User: The target is an amidohydrolase family protein from Betaproteobacteria: MRVNIVDVKESKGVLPLEKLKHLAQRVQPLGWHMEFLLHVDEFPDLDRAFDGFPDEVVLGHLGYMRAGKGIDAPGFRALLRLLAGGRCWVKLTGPYRISASALPYADVTPFAHALIAANPRRVLWGSDWPHVMVRSAMPNDGDLADLLADWIPDEKLREQALVANPARLYGFV

The starting design is a 67-residue minibinder: MTAEVYEDEDGLPSVLIPFRDGSIEVTAPRGDADRLLALIDDAVAAGDLDAVLETIEDEFRRIERRR

Co-folded model of the target and the binder:
């Protein structure tokens, strides 16, 4: 299940977190989890906002930071705390949705590095897990390989993000 | 406001459910997505988020019982 507040033209800043938290708690034993698309730079207390959520919540697109924001934004720092504490997962996806530049999306790289450093065991690579192809969201195979190597130079950490981490979240092991 | 089924960025059927400050997207097989859409239509039109969330929970429980 995905909650999307990014495409709202007129944001009131009200996310119905208490109602969503209740649902997430009730469906997590069924093997279902909740994913959020939100601009984390709009939520300076993001980690407190997610108090009481199951640890299996997923934040999409590297936290979907708006242009001109850096890794020091309070909401991104709150995401780093949430991730480091093992309280969420983060998808390292959609750099073309948040970048102000072209491939290799150099303005996105600092966010990717910070998220991986915060918790390499809870970052996810690609949007097609467990069985959906990423090619619909990615430039091409060569560009993907270069971007993956730029973000995660260590081969074992790359395999973790591609295989081991998704397997733990979706219950393959 | 009205809900609809669409294919998401990964080509999967998803129920797009608008609410005042955003949307909820529930990915499911086409038949389950079409059923969920039909069940929530009146609640979405009324802006009744509580009824929408309760219906989503009930459908997840029904799907799991079939496994």

How does it sit?

Expert: The binder's third strand pairs with the target's first, with Ser23 and Glu25 making backbone hydrogen bonds to target Asn4 and Arg2. Its second helix lies along a target helix, where binder Asp50 and Glu57 form salt bridges with Lys19 and Arg26, and binder Phe60 rests on Val27 and Trp32. These structures are computed rather than measured, as is every verdict on whether a mutation strengthens, weakens or preserves binding.

User: Binder Glu25 also forms a salt bridge with target Arg2, and Glu57 leans on target Leu23. How's binding affected by E25N with E57P?

Expert: Very negatively, the predictions say, and no reliable pose emerges. Both salt-bridging charges go, and proline probably disrupts the helix.

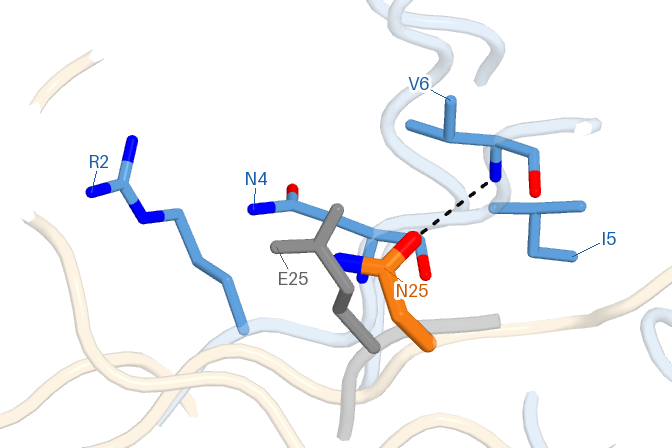
E25N near target Arg2 and Asn4, with the old side chain gray, the new one orange and target residues blue. In every panel, a dashed line is a polar contact in that particular model; some don't hold up in repeat predictions, and the text doesn't count them.

User: Binder Glu57 pairs with target Arg26, while Arg61 puts a like charge beside it. True or false: the E57Q, R61H candidate binds less tightly than the starting design.

Expert: True, it is predicted to bind less tightly. Its placement is uncertain, but losing the salt bridge may outweigh any relief from repulsion.

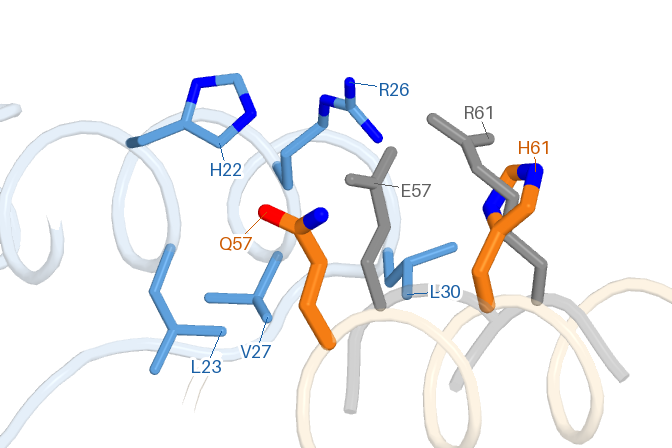
E57Q and R61H near target Leu23, Arg26 and Leu30.

User: F60L changes the residue on target Val27 and Trp32, and R61H the one beside target Arg26. Is this candidate a stronger binder or a weaker one?

Expert: A stronger one, as modelled, and it becomes the current lead. Leu60 keeps both partners, His61 meets target Leu30, and Glu64 reaches target Trp32, though Asp50 stops packing on target Lys19. Less repulsion or a better fit could explain it; neither mutation is isolated.

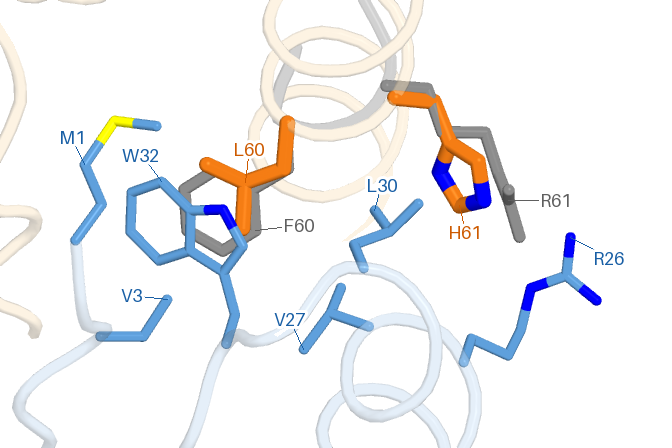
F60L and R61H near target Arg26, Val27, Leu30 and Trp32.

User: Here binder Ser23 only brushes target Asn4, Leu60 covers target Val27 and Trp32, and Ile63 has no steady partner. What do S23A, L60A and I63V do to binding?

Expert: They lower predicted binding. Ala23 and Val63 only graze the target, and Ala60 keeps Trp32 but loses Val27, perhaps leaving that greasy patch underfilled.

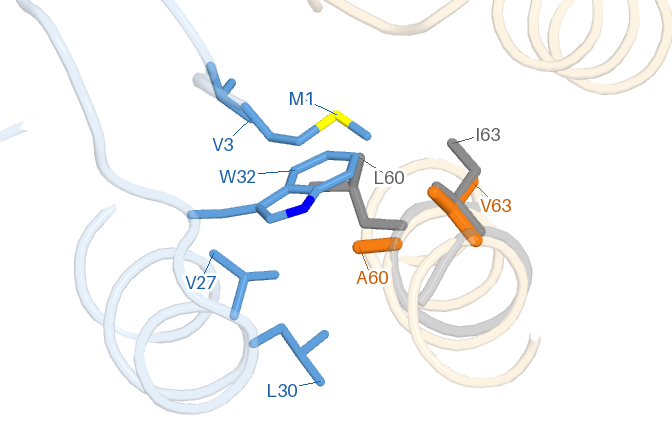
L60A and I63V near target Val27, Leu30 and Trp32.

User: Binder Glu9 hydrogen-bonds to target His131, Pro29 has no regular contact, and Leu60 sits on target Val27 and Trp32. True or false: E9Y, P29V and L60V together loosen binding.

Expert: True, and by a lot in the predictions, which cannot place it reliably. Valine is shorter than leucine and less suited to helices, but any of the mutations could be responsible.

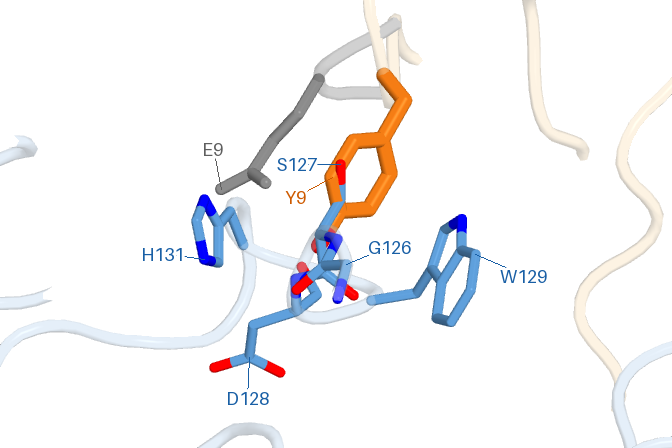
E9Y overlaid on the earlier pose, near target Ser127 and His131.

User: In the current lead, binder Phe19 has no steady hold on the target. Does F19Y make a stronger binder or a weaker one?

Expert: A much weaker one, computationally, with no trustworthy pose. The contacts don't explain why an added hydroxyl costs so much.

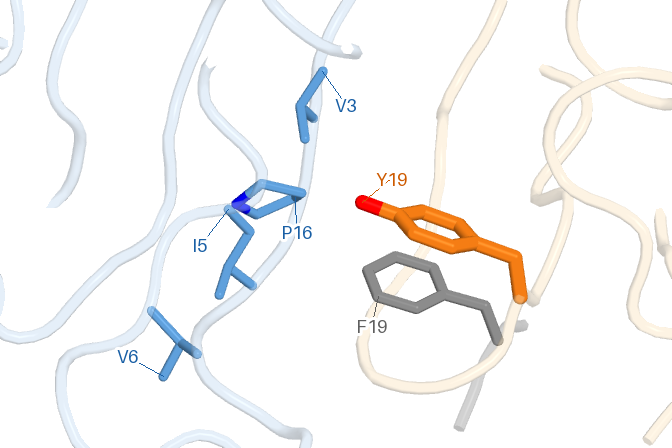
F19Y near target Val3, Ile5 and Pro16.

User: Binder Glu25 now hydrogen-bonds to target Asn4, Glu57 pairs with target Arg26, and Leu60 meets target Val27 and Trp32. How's binding affected by E25G, E57R and L60F?

Expert: It is predicted to fall sharply, and no convincing complex forms. Glycine may loosen the strand, and Arg57 would face a like charge.

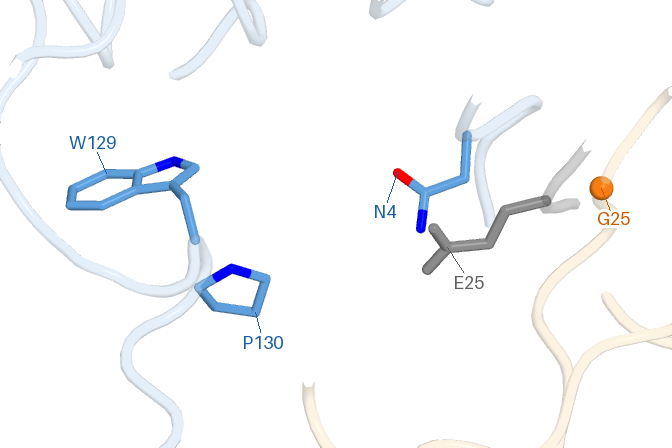
E25G near target Asn4, Trp129 and Pro130.

User: Take E57R and L60F at those same contacts, plus I56V, where isoleucine skims target Leu23. True or false: this binds less tightly than the current lead.

Expert: True, far less tightly by prediction, again without a settled pose. Glu25 is intact this time, so suspicion falls on the helix mutations, especially the charge reversal.

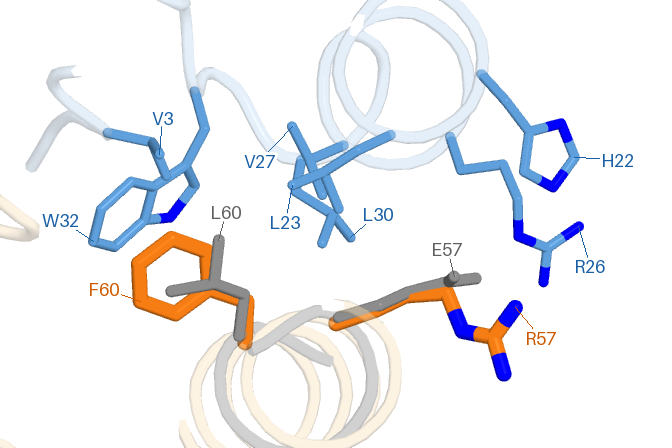
L60F and E57R overlaid on the earlier pose, near target Arg26, Val27 and Trp32.

User: Binder Glu9 touches target Ser127 and His131, Leu53 lies against target Lys19, and Arg67 has no lasting contact. With E9L, L53F and R67H, is binding stronger or weaker?

Expert: Much weaker, as computed, and the pose is unresolved. Leu9 cannot make glutamate's side-chain hydrogen bond, and Phe53 may crowd the helices.

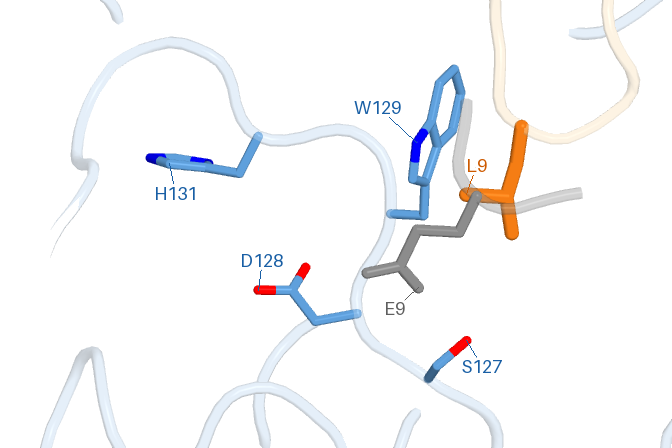
E9L near target Ser127 and His131.

User: Binder Thr27, on the third strand, just grazes target Trp32. How's binding affected by T27P?

Expert: Positively, in the predictions, so this becomes the current lead. Pro27 packs against Trp32, and Asp50 settles back onto target Lys19. Proline's ring often sits well on an aromatic face, which probably helps here.

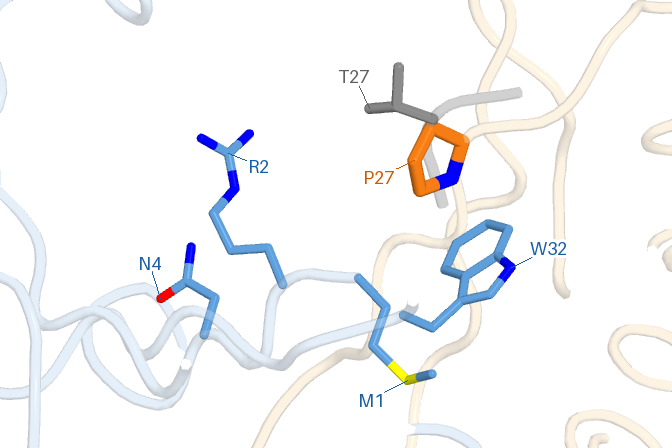
T27P near target Arg2 and Trp32.

User: Binder Phe19 now rests on target Val3 and Pro16, and Asp21 brushes the target loop around Val14. True or false: the F19Y, D21G candidate binds less tightly.

Expert: True, modelled binding is weaker. Tyr19 hydrogen-bonds to the backbone of target Val14, and His61 to that of target Arg26, but Gly21 hardly touches anything. Glu64 also leaves target Trp32 and Asp50 stops packing on target Lys19, which may offset the gains.

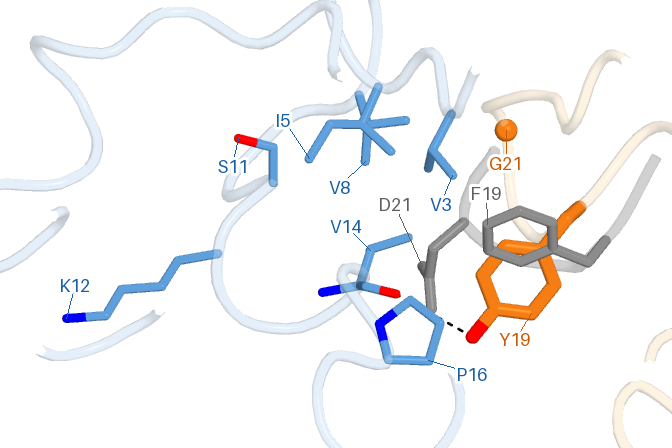
F19Y and D21G near target Val3, Val14 and Pro16.

User: Binder Glu9 lies on target His131, Glu57 pairs with target Arg26, and Glu64 touches target Leu30 and hydrogen-bonds to Trp32. Do E9D, E57R and E64R give a stronger binder or a weaker one?

Expert: A far weaker one is expected, with no dependable pose. Both new arginines lie along the helix facing target Arg26, so repulsion is plausible.

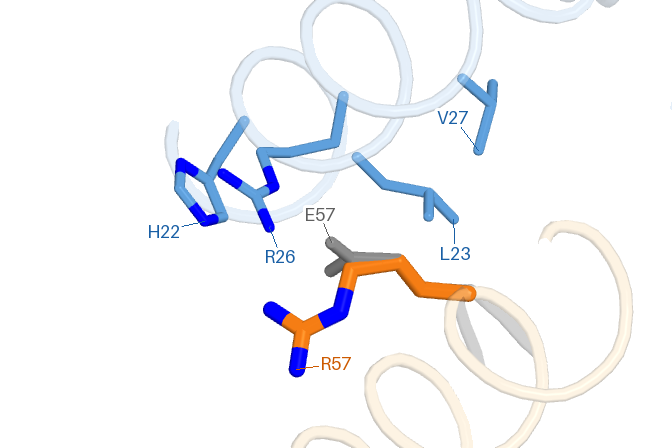
E57R overlaid on the earlier pose, near target Leu23 and Arg26.

User: Binder Leu12 has no steady contact, Phe19 meets target Val3 and Pro16, and Asp21 skims the target loop. How's binding affected by L12H, F19Y and D21G?

Expert: Positively, as modelled, making this the current lead. Tyr19 packs on target Pro16 and hydrogen-bonds to Val14's backbone. Gly21 uses its own backbone to bond with target Glu10 and Val14, perhaps because glycine lets the loop approach closely. His61 also bonds to target Arg26's backbone. Only L12H separates this from the F19Y, D21G candidate, yet His12 has no steady contact either, so its effect is presumably indirect.

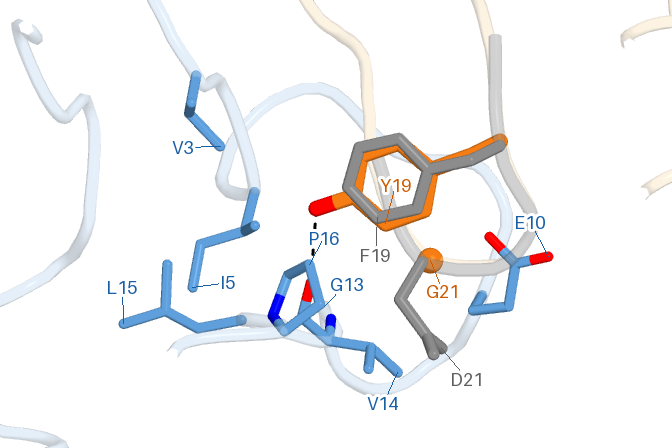
D21G and F19Y near target Glu10, Val14 and Pro16.

User: Binder Arg20 brushes target Glu10 and Val14, while Glu57 and Glu64 still hold target Arg26 and Trp32. True or false: R20Y, E57D and E64Q together weaken binding.

Expert: True, predicted binding drops steeply, and the pose is in doubt. Aspartate keeps the charge but may be too short for Arg26, though the other mutations could matter as much.

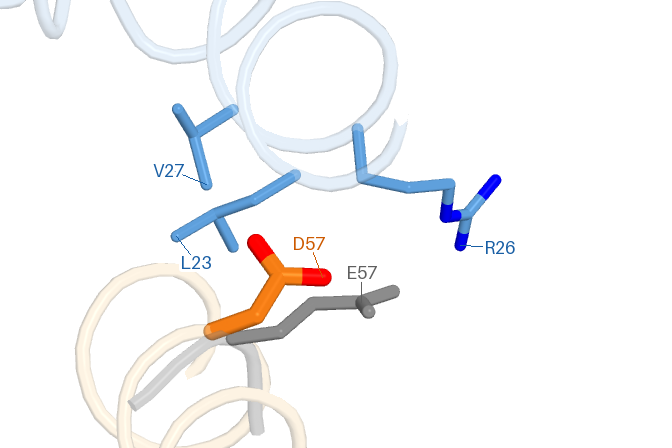
E57D overlaid on the earlier pose, near target Leu23 and Arg26.

User: Binder Gly22 lightly touches target Asn4, Ile5 and Val8. Is G22F a stronger binder or a weaker one?

Expert: A much weaker one, by computation. Phe22 packs among target Val3, Pro16, Lys19, Leu20 and Leu23, but the binder shifts, and Tyr19 and Gly21 lose their bonds to target Val14. The ring apparently fits only by displacing the loop.

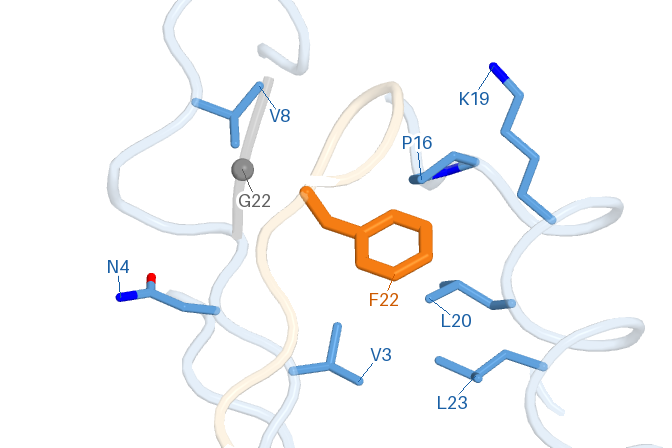
G22F near target Val3, Pro16, Leu20 and Leu23.

User: Binder His61 touches target Arg26 and Leu30 and hydrogen-bonds to Arg26's backbone. What does H61Y do to binding?

Expert: It cuts predicted binding heavily. Tyr61 keeps that hydrogen bond and packs on target Val27 and Leu30. Despite added packing elsewhere, Gly21 loses its bond to target Val14 and Glu64 its bond to target Trp32, so the larger ring may nudge the interface out of alignment.

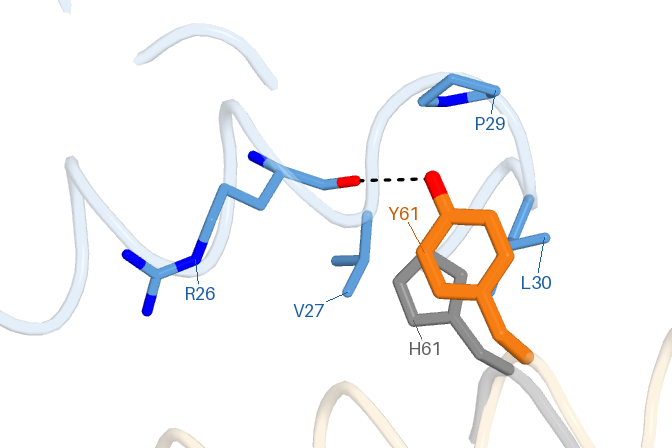
H61Y near target Arg26, Val27 and Leu30.

User: Binder Leu60 still covers target Val27 and Trp32. True or false: L60K binds less tightly than the current lead.

Expert: True, far less tightly in the modelling, which finds no firm pose. Burying a charge against that nonpolar patch is probably costly.

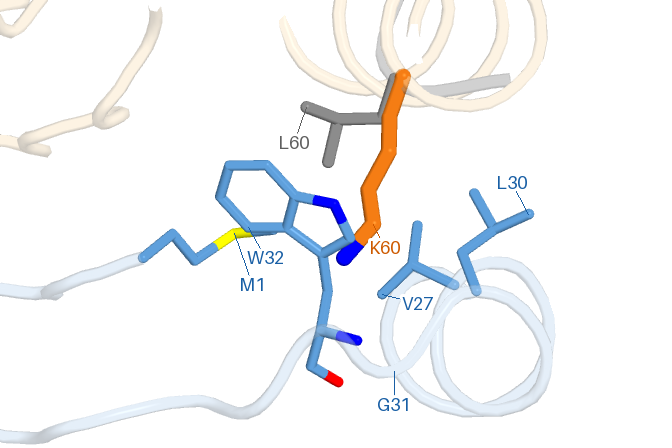
L60K overlaid on the earlier pose, near target Val27 and Trp32.

User: Binder Glu25 holds target Arg2 by backbone and salt bridge, and Leu53 lies on target Lys19. Is the E25P, L53M candidate stronger or weaker?

Expert: It is predicted to be much weaker, with no credible placement. Proline lacks both the charge and the backbone NH used in strand pairing, though Met53 may contribute.

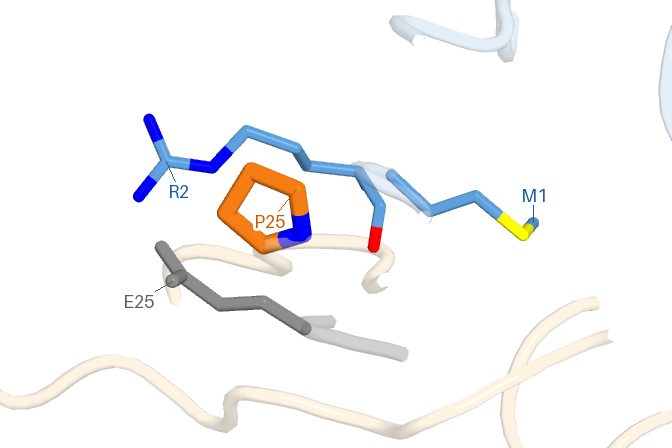
E25P overlaid on the earlier pose, near target Met1 and Arg2.

User: Binder Tyr19 engages target Val14 and Pro16, and Glu64 target Leu30 and Trp32. How's binding affected by Y19L with E64F?

Expert: Negatively, the predictions say. Leu19 touches target Leu15 instead, and Phe64 keeps only Leu30. Neither side chain can hydrogen-bond, and Gly21 and His61 also lose their bonds to target Val14 and Arg26, which likely adds to the cost.

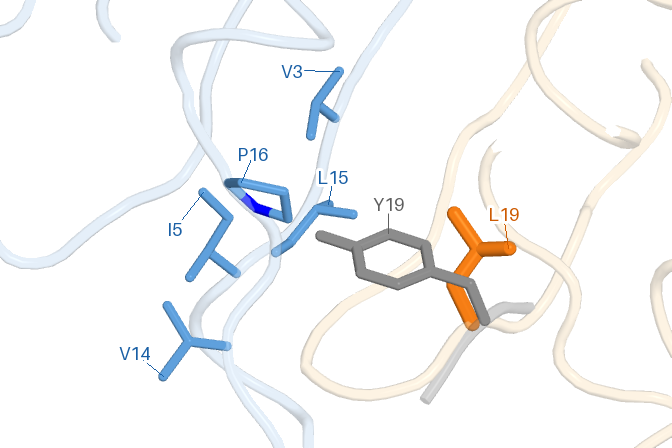
Y19L near target Val14, Leu15 and Pro16.

User: Which design comes out best overall?

Expert: The one carrying L12H, F19Y, D21G, T27P, F60L and R61H, which has a confidently modelled interface and is predicted to bind far better than the start: MTAEVYEDEDGHPSVLIPYRGGSIEVPAPRGDADRLLALIDDAVAAGDLDAVLETIEDELHRIERRR

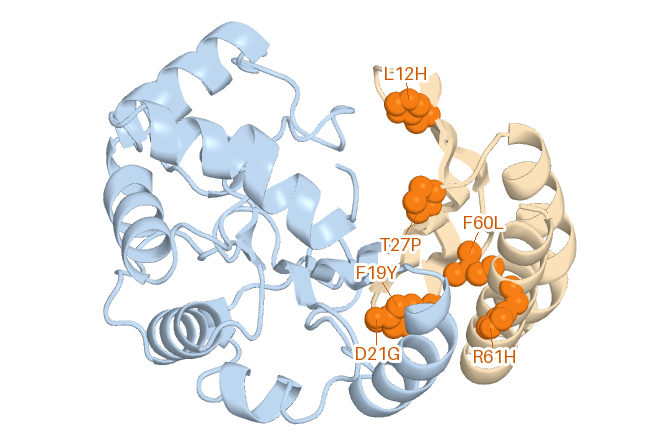
The final complex, with the target pale blue, the binder pale orange and side chains that differ from the start as orange spheres.

User: So what does this target want from a binder?

Expert: The predictions favor a paired strand with a helix and loop holding on alongside it. On the strand, binder Ser23 and Glu25 bond to the backbone of target Asn4 and Arg2, and Val26 and Pro27 pack on target Trp32.

On the helix, they favor acidic Asp50 and Glu57 opposite target Lys19 and Arg26, with Leu49 and Leu53 packing nearby. Position 60 suits a medium nonpolar side chain such as leucine against target Val27 and Trp32, position 61 a compact histidine, and position 64 a glutamate that hydrogen-bonds to Trp32. Binder Tyr19 and Gly21 grip the target loop at Val14, but are favored only together with His12.

They disfavor lysine at 60, tyrosine at 61 and bulk at 22. Every candidate replacing Glu25 or Glu57 also falls behind, though always with other mutations present. Extra packing seems a poor trade when it costs the hydrogen bonds that align the binder.